Mutational analysis of a minibinder against an Aureimonas DUF2267 protein

The binder covered a largely hydrophobic surface on the DUF2267 domain-containing protein from Aureimonas. Methionine-rich helices formed much of this surface, bordered by a glycine loop and by a helical segment bearing proline and phenylalanine. The binder was a helical miniprotein of 69 residues. All structures and effects on binding described here were computed, and none was measured.

Target sequence: MSDLYDRLSASASLTPETAREAVGNILAFLRSQSDDPAVETMIAETPGADEAIGAAGDTEFGGGIMALGAKLMGLGLDMGQIRTVGEELVAFSKAHTDEATVSRAIASVPALAPFI

Starting binder sequence: SEEIDRLLEEVRERIRRIAESQPAIARFAMALVDYIIRLLENEEEPDPERDRALAAFLRSVIRELEEAA

Predicted structure:
Amino acid sequence: MSDLYDRLSASASLTPETAREAVGNILAFLRSQSDDPAVETMIAETPGADEAIGAAGDTEFGGGIMALGAKLMGLGLDMGQIRTVGEELVAFSKAHTDEATVSRAIASVPALAPFI
Amino acid sequence: SEEIDRLLEEVRERIRRIAESQPAIARFAMALVDYIIRLLENEEEPDPERDRALAAFLRSVIRELEEAA
Repeated sequence: MSDLYDRLSASASLTPETAREAVGNILAFLRSQSDDPAVETMIAETPGADEAIGAAGDTEFGGGIMALGAKLMGLGLDMGQIRTVGEELVAFSKAHTDEATVSRAIASVPALAPFI
Repeated sequence: SEEIDRLLEEVRERIRRIAESQPAIARFAMALVDYIIRLLENEEEPDPERDRALAAFLRSVIRELEEAA
């Protein structure tokens, strides 16, 4: 997971702490919005994912993608940074699990499609 | 397209309705609208399938903003 945060610091101009919070919120959102077992597999096999989710704290996503987006902007991210975090997280997860699992997990939450 | 323009204007109206009660969501939704407009300005040719997918996405955004109100 530290390699991901280092990449995000370079590519999205985020501190490692902000990058971790953003990743944690995205993963918590994915877990909250999907019943597909692929999501839990992705989280279990992606190094540091559980820790990032725990660090994100008590996050409620009853408002769907709008609530996630509002939270990420509250951390200081703009739309370009949000897009970059999503892309880098997906690439990192595919490298540590497999493409089919990650693609299935993301497809189970259609609201994420425009961002990934 | 005319449908995308109409949906973006409806998103803006929904944002205005929640700006006082849900300012963080309104801020994100405004940023999202700006992002979509810039993507469309960079397109040189119409893409009917992308336009349909975008319209479906914007309708889901409108539904979420309505629920946030």

In the starting model, the binder's second helix presented R27, F28, A31, L32 and Y35 to the target, and its third helix presented F57, V61, E64 and L65. Each mutant was made from, and compared with, the parent sequence, meaning the best design up to that point. Mutated positions always refer to the binder.

1. The first mutation was E to Y at position 64. E64 had rested against target G64 and M66 and formed hydrogen bonds to the backbone of target I65 and M66. The mutant ranked lower than the parent sequence, and the model could not place it reliably on the target. Target I65 and M66 begin a helix, where backbone NH groups are typically exposed, so the glutamate probably capped that helix end in a way tyrosine could not.

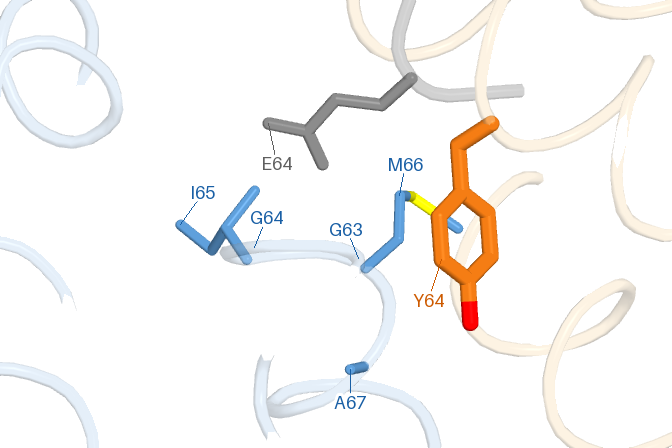
E to Y at position 64 beside target G63, G64, I65, M66 and A67, with the old side chain in gray, the new one in orange and target residues in blue. In every panel, a dashed line is a polar contact in that particular model; the discussion ignores those that don't recur across predictions.

2. A to V at position 56 changed a third-helix residue that had no consistent contact with the target. Predicted binding was essentially unchanged, and the parent sequence was kept. Valine did not engage the target either, which probably explained the neutral result, although binder Y35 now packed against target R83.

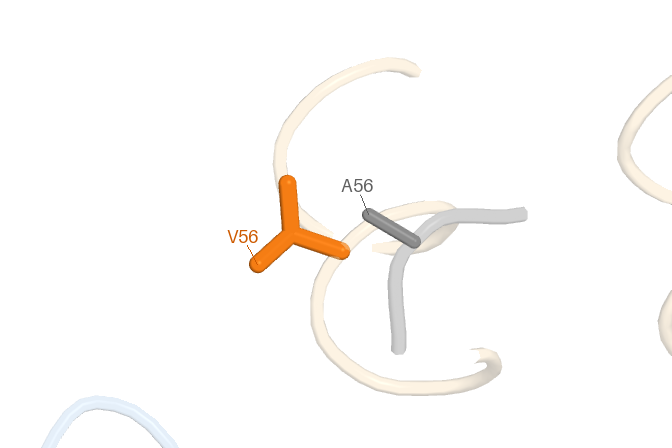
A to V at position 56, with no target residue near enough to be drawn.

3. R to L at position 27 replaced a second-helix arginine that lay against target M73. By the model, this mutant was less likely to bind. No dependable binding geometry emerged, so the cause was uncertain, but a hydrophobic side chain alone did not appear to replace the long, charged arginine.

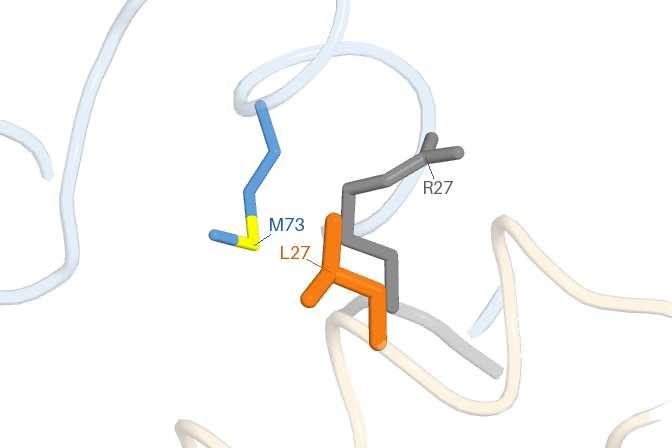
R to L at position 27, next to target M73.

4. This mutant combined A to E at position 24, R to E at position 27 and F to A at position 57. A24 had grazed target A70, R27 had contacted target M73, and F57 had covered target P114 and F115. Together the mutations were predicted to weaken binding. Both glutamates kept their predecessors' contacts, while A57 met target A111 and P114 but not F115. Binder F28 lost target A70, whereas binder Y35 and L54 gained packing against target R83 and P114, respectively. Reduced aromatic burial or the added negative charge could have been responsible, but their effects could not be separated.

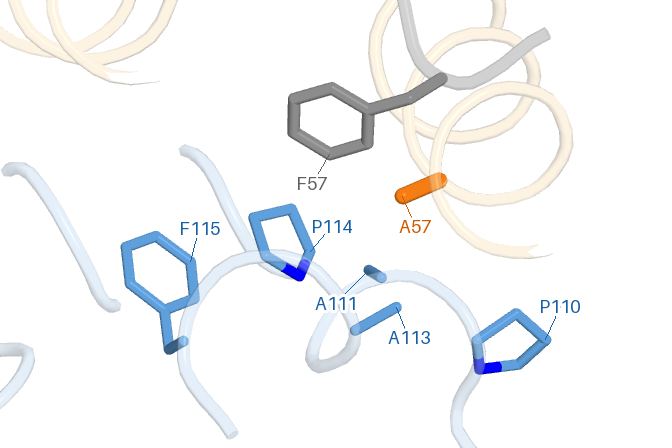
F to A at position 57 among target P110, A111, A113, P114 and F115.

5. A to F at position 31 altered a second-helix residue that sat against target M73 and M79. The mutant ranked far lower, and its placement on the target was unresolved. Alanine probably let the helix approach the methionines closely, leaving no room for a phenyl ring.

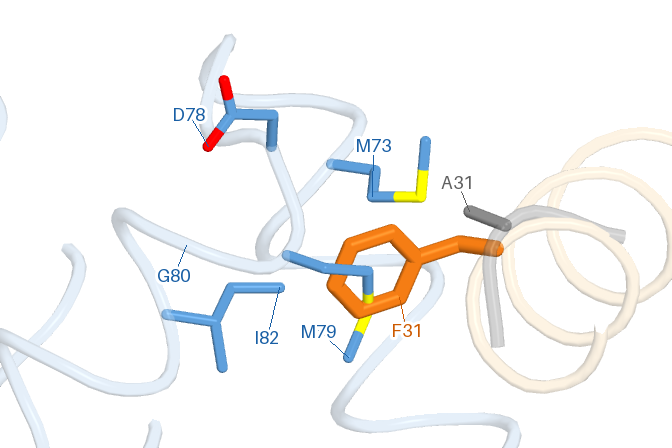
A to F at position 31, overlaid on the parent's pose, with target M73, D78, M79, G80 and I82.

6. L to Y at position 32, F to S at position 57 and E to R at position 64 were made together. L32 had touched target F115, F57 had touched target P114 and F115, and E64 had bonded to the backbone of target I65 and M66. The combination was predicted to destabilize the complex, and it gave no trustworthy arrangement. More polar groups at the hydrophobic patch and a positive charge at the helix start were both plausible causes.

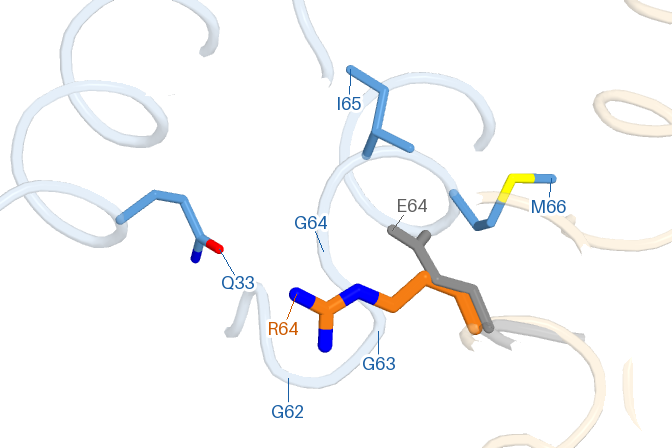
E to R at position 64, with target Q33, G62, G63, G64, I65 and M66.

7. The next mutant carried A to I at position 31, F to L at position 57 and E to G at position 64. A31 had faced target M73 and M79, F57 had faced target P114 and F115, and E64 had met the helix start at target I65 and M66. The model judged it much less likely to bind and found no reliable position for it. Isoleucine may have crowded the methionines, and glycine had no side chain for hydrogen bonding, but no single mutation could be blamed.

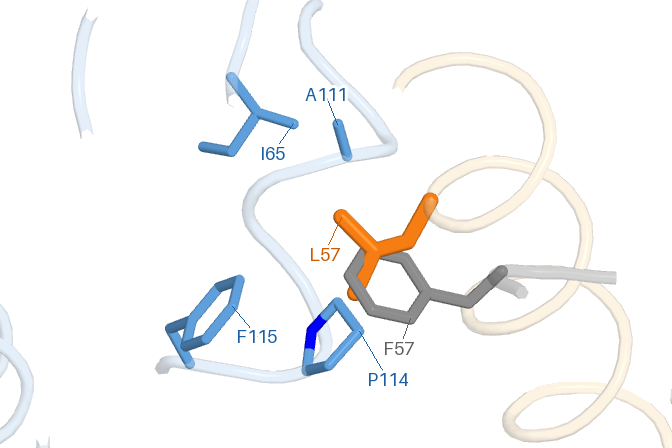
F to L at position 57, with target I65, A111, P114 and F115.

8. D to N at position 51 removed a charge from a third-helix site with no lasting target contact. The mutant ranked about level with the parent sequence and was not carried forward. N51 also stayed clear of the target, while binder Y35 gained packing against target R83 and binder F57 lost target F115. The charge at this site seemed to matter little.

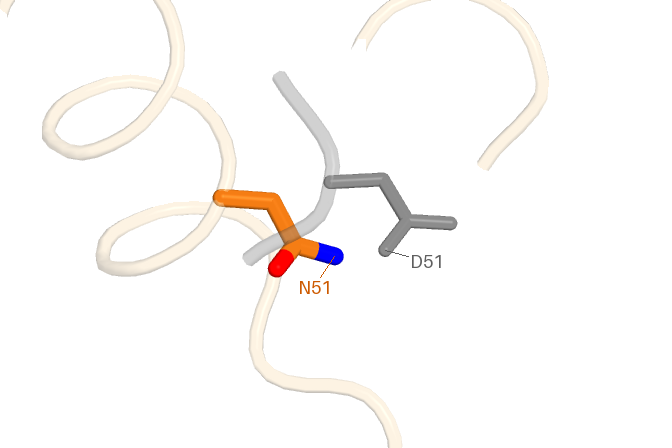
D to N at position 51, with no target residue within drawing range.

9. E to T at position 64 exchanged the glutamate bonded to the backbone of target I65 and M66 for a small polar residue. Binding was predicted to weaken greatly, and the complex had no well-defined geometry. Threonine can form hydrogen bonds, but it probably lacked the reach and charge that suited this site.

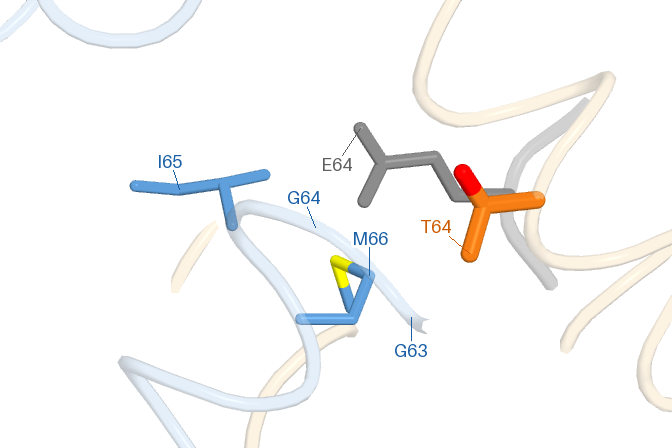
E to T at position 64, beside target G63, G64, I65 and M66.

10. E to L at position 64 put a hydrophobic residue where glutamate had both bonded to the target backbone and packed against target G64 and M66. This mutant ranked lower and could not be positioned with confidence. Leucine's side chain cannot accept hydrogen bonds, which suggested that nonpolar packing alone was insufficient here.

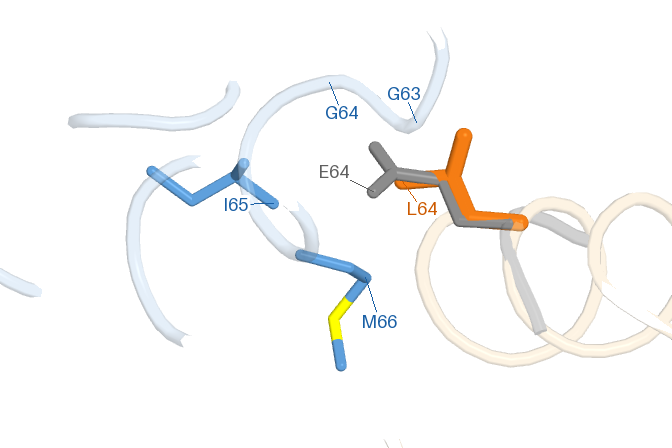
E to L at position 64, beside target G63, G64, I65 and M66.

11. F to I at position 28 changed the second-helix residue nestled among target M66, G69, A70, M73 and M79. The mutation was predicted to destabilize the complex, and the binding mode became uncertain. The small target G69 and A70 probably left a hollow between the methionines that a flat ring filled better than a shorter, branched side chain.

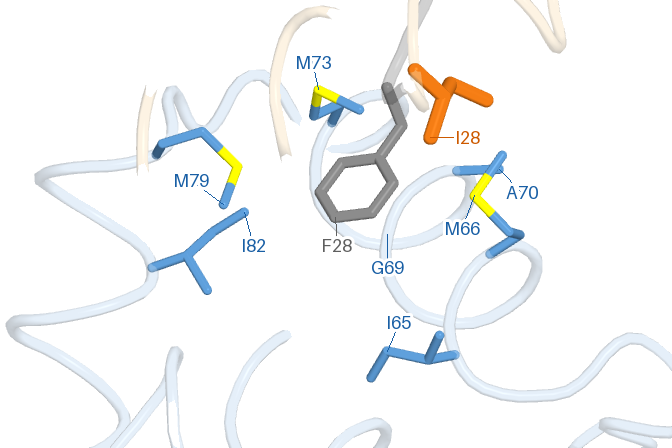
F to I at position 28, surrounded by target I65, M66, G69, A70, M73, M79 and I82.

12. S to T at position 60 added a methyl group to a third-helix residue with no persistent target contact. The mutant ranked far higher and became the parent sequence. T60 made only a glancing contact with target A111. The methyl group may have improved packing at the edge of the interface, but so light a contact did not explain the size of the gain.

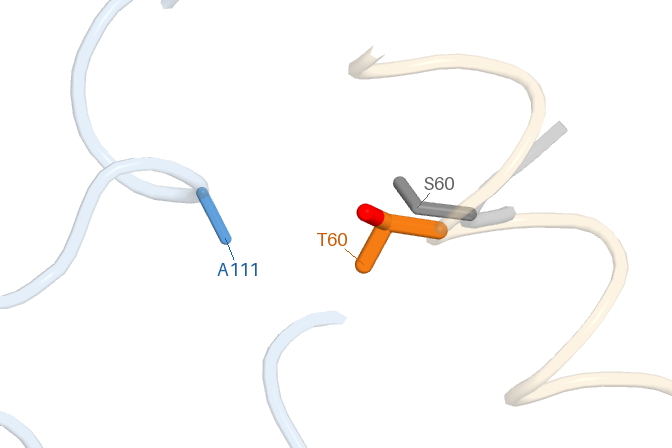
S to T at position 60, near target A111.

13. Y to W at position 35 replaced a second-helix tyrosine that touched target M79 and formed a hydrogen bond to target R83. There was no appreciable change in predicted binding, so the parent sequence stood. W35 lay against both target residues without the hydrogen bond, and its broader ring may have roughly offset that loss.

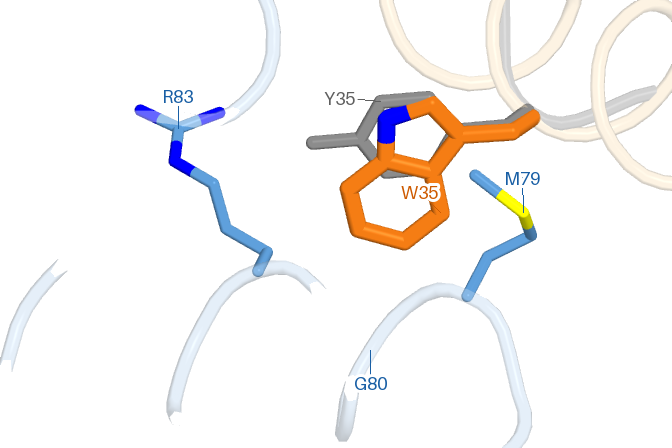
Y to W at position 35, with target M79, G80 and R83.

14. Y to W at position 35 was then combined with F to L at position 57 and V to A at position 61. In the parent sequence, Y35 had contacted target M79 and R83, F57 target A111, P114 and F115, and V61 target M66. The set was predicted to strengthen binding, and all three mutations were carried forward. W35 now reached target P114 and F115 as well as M79 and R83. L57 kept the phenylalanine's partners and added target I65, and A61 retained target M66. Binder A53 and L54 also settled against target P114, and binder T60 against target A111. The smaller residues at 57 and 61 may have let the third helix sit closer and made room for tryptophan. As W35 alone had been neutral, the gain appeared to need at least one of the other mutations.

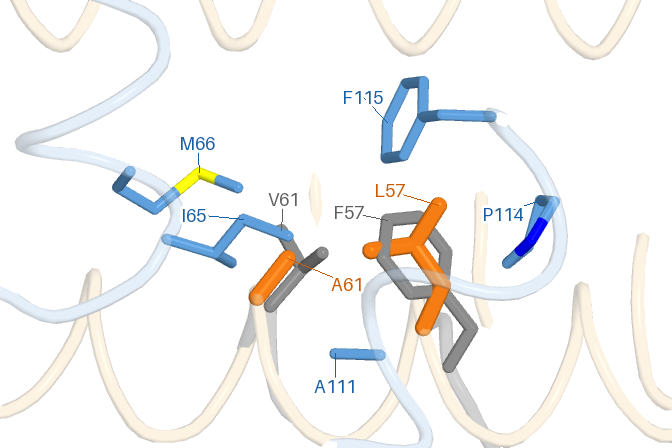
F to L at position 57 and V to A at position 61, with target I65, M66, A111, P114 and F115.

15. This mutant carried E to D at positions 9, 64 and 66. Binder E9 and E66 had made no regular target contact, whereas E64 had packed against target G64, I65 and M66 and bonded to the backbone of the latter two. It was far less likely to bind, by the model. D9 and D66 remained away from the target. D64 touched target G63, G64 and M66 and kept the hydrogen bond to target I65, but lost the one to M66. Aspartate, one methylene shorter, probably capped the helix less completely, although effects of the other two mutations on the binder's own helices could not be excluded.

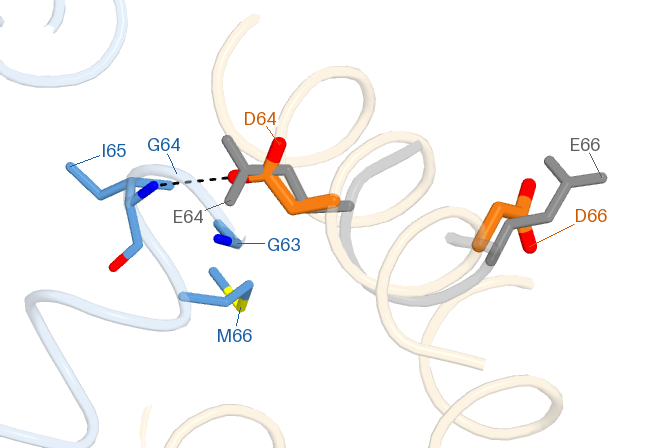
E to D at positions 64 and 66, with target G63, G64, I65 and M66.

16. A to V at position 56 was made again, now in the parent sequence containing W35, L57, T60 and A61, where A56 still had no consistent target contact. The mutation was predicted to stabilize the complex and was kept. V56 rested against target P110. The same mutation had been neutral in mutant 2, so the intervening changes had probably brought this part of the helix within a valine's reach of the proline.

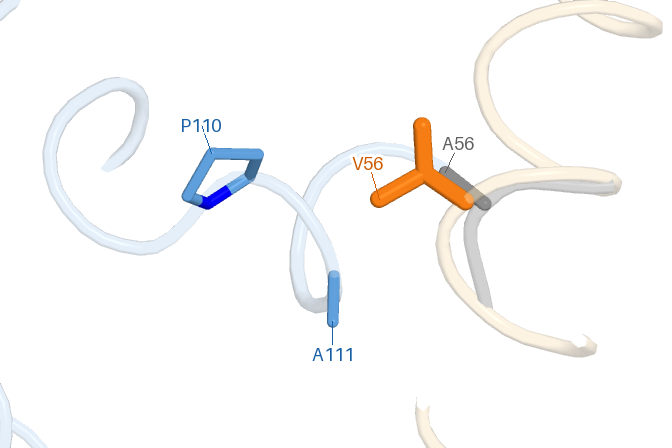
A to V at position 56, near target P110 and A111.

17. A to K at position 53 lengthened a third-helix residue that touched target P114. The mutant ranked about the same as the parent sequence and was not adopted. K53 contacted target A113 as well as P114, but the cost of restraining a flexible side chain may have cancelled any benefit.

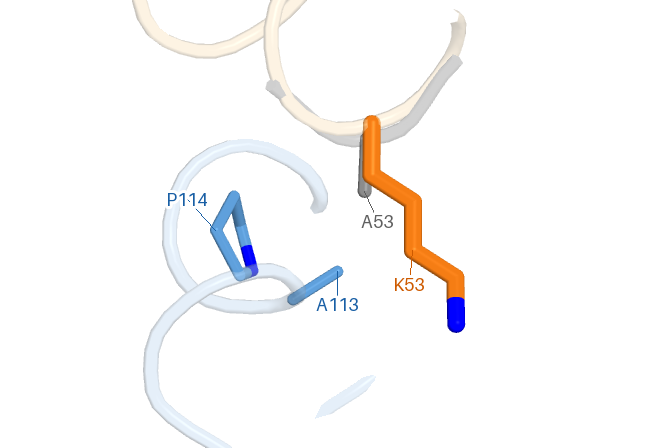
A to K at position 53, with target A113 and P114.

The best design overall was mutant 16. It carried Y to W at position 35, A to V at position 56, F to L at position 57, S to T at position 60 and V to A at position 61. It ranked far higher than the starting design, and its interface was predicted with confidence.

Final binder sequence: SEEIDRLLEEVRERIRRIAESQPAIARFAMALVDWIIRLLENEEEPDPERDRALAVLLRTAIRELEEAA

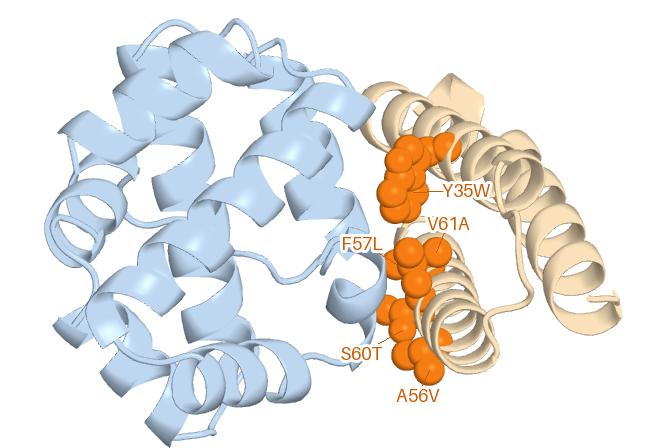
The final complex, with the target in pale blue, the binder in pale orange and the side chains that differ from the start as orange spheres.

The predictions favored a close hydrophobic fit held by a precisely placed polar anchor. Against the target's methionine patch, they preferred an aromatic ring at binder position 28, a small alanine at 31 and arginine at 27, with binder L32 and L65 covering target F115 and M66, respectively. Isoleucine at 28, bulky residues at 31 and leucine at 27 were disfavored. The anchor was binder E64, whose length and charge appeared to suit the backbone of target I65 and M66. Every mutant that replaced it ranked lower, including the one with aspartate.

Toward the target segment from P110 to F115, the predictions favored threonine at binder position 60, then tryptophan at 35 together with leucine at 57 and alanine at 61, and, with those in place, valine at 56. Substitutions on this side were best judged in combination, since one that was neutral in one sequence could be predicted to strengthen binding in another.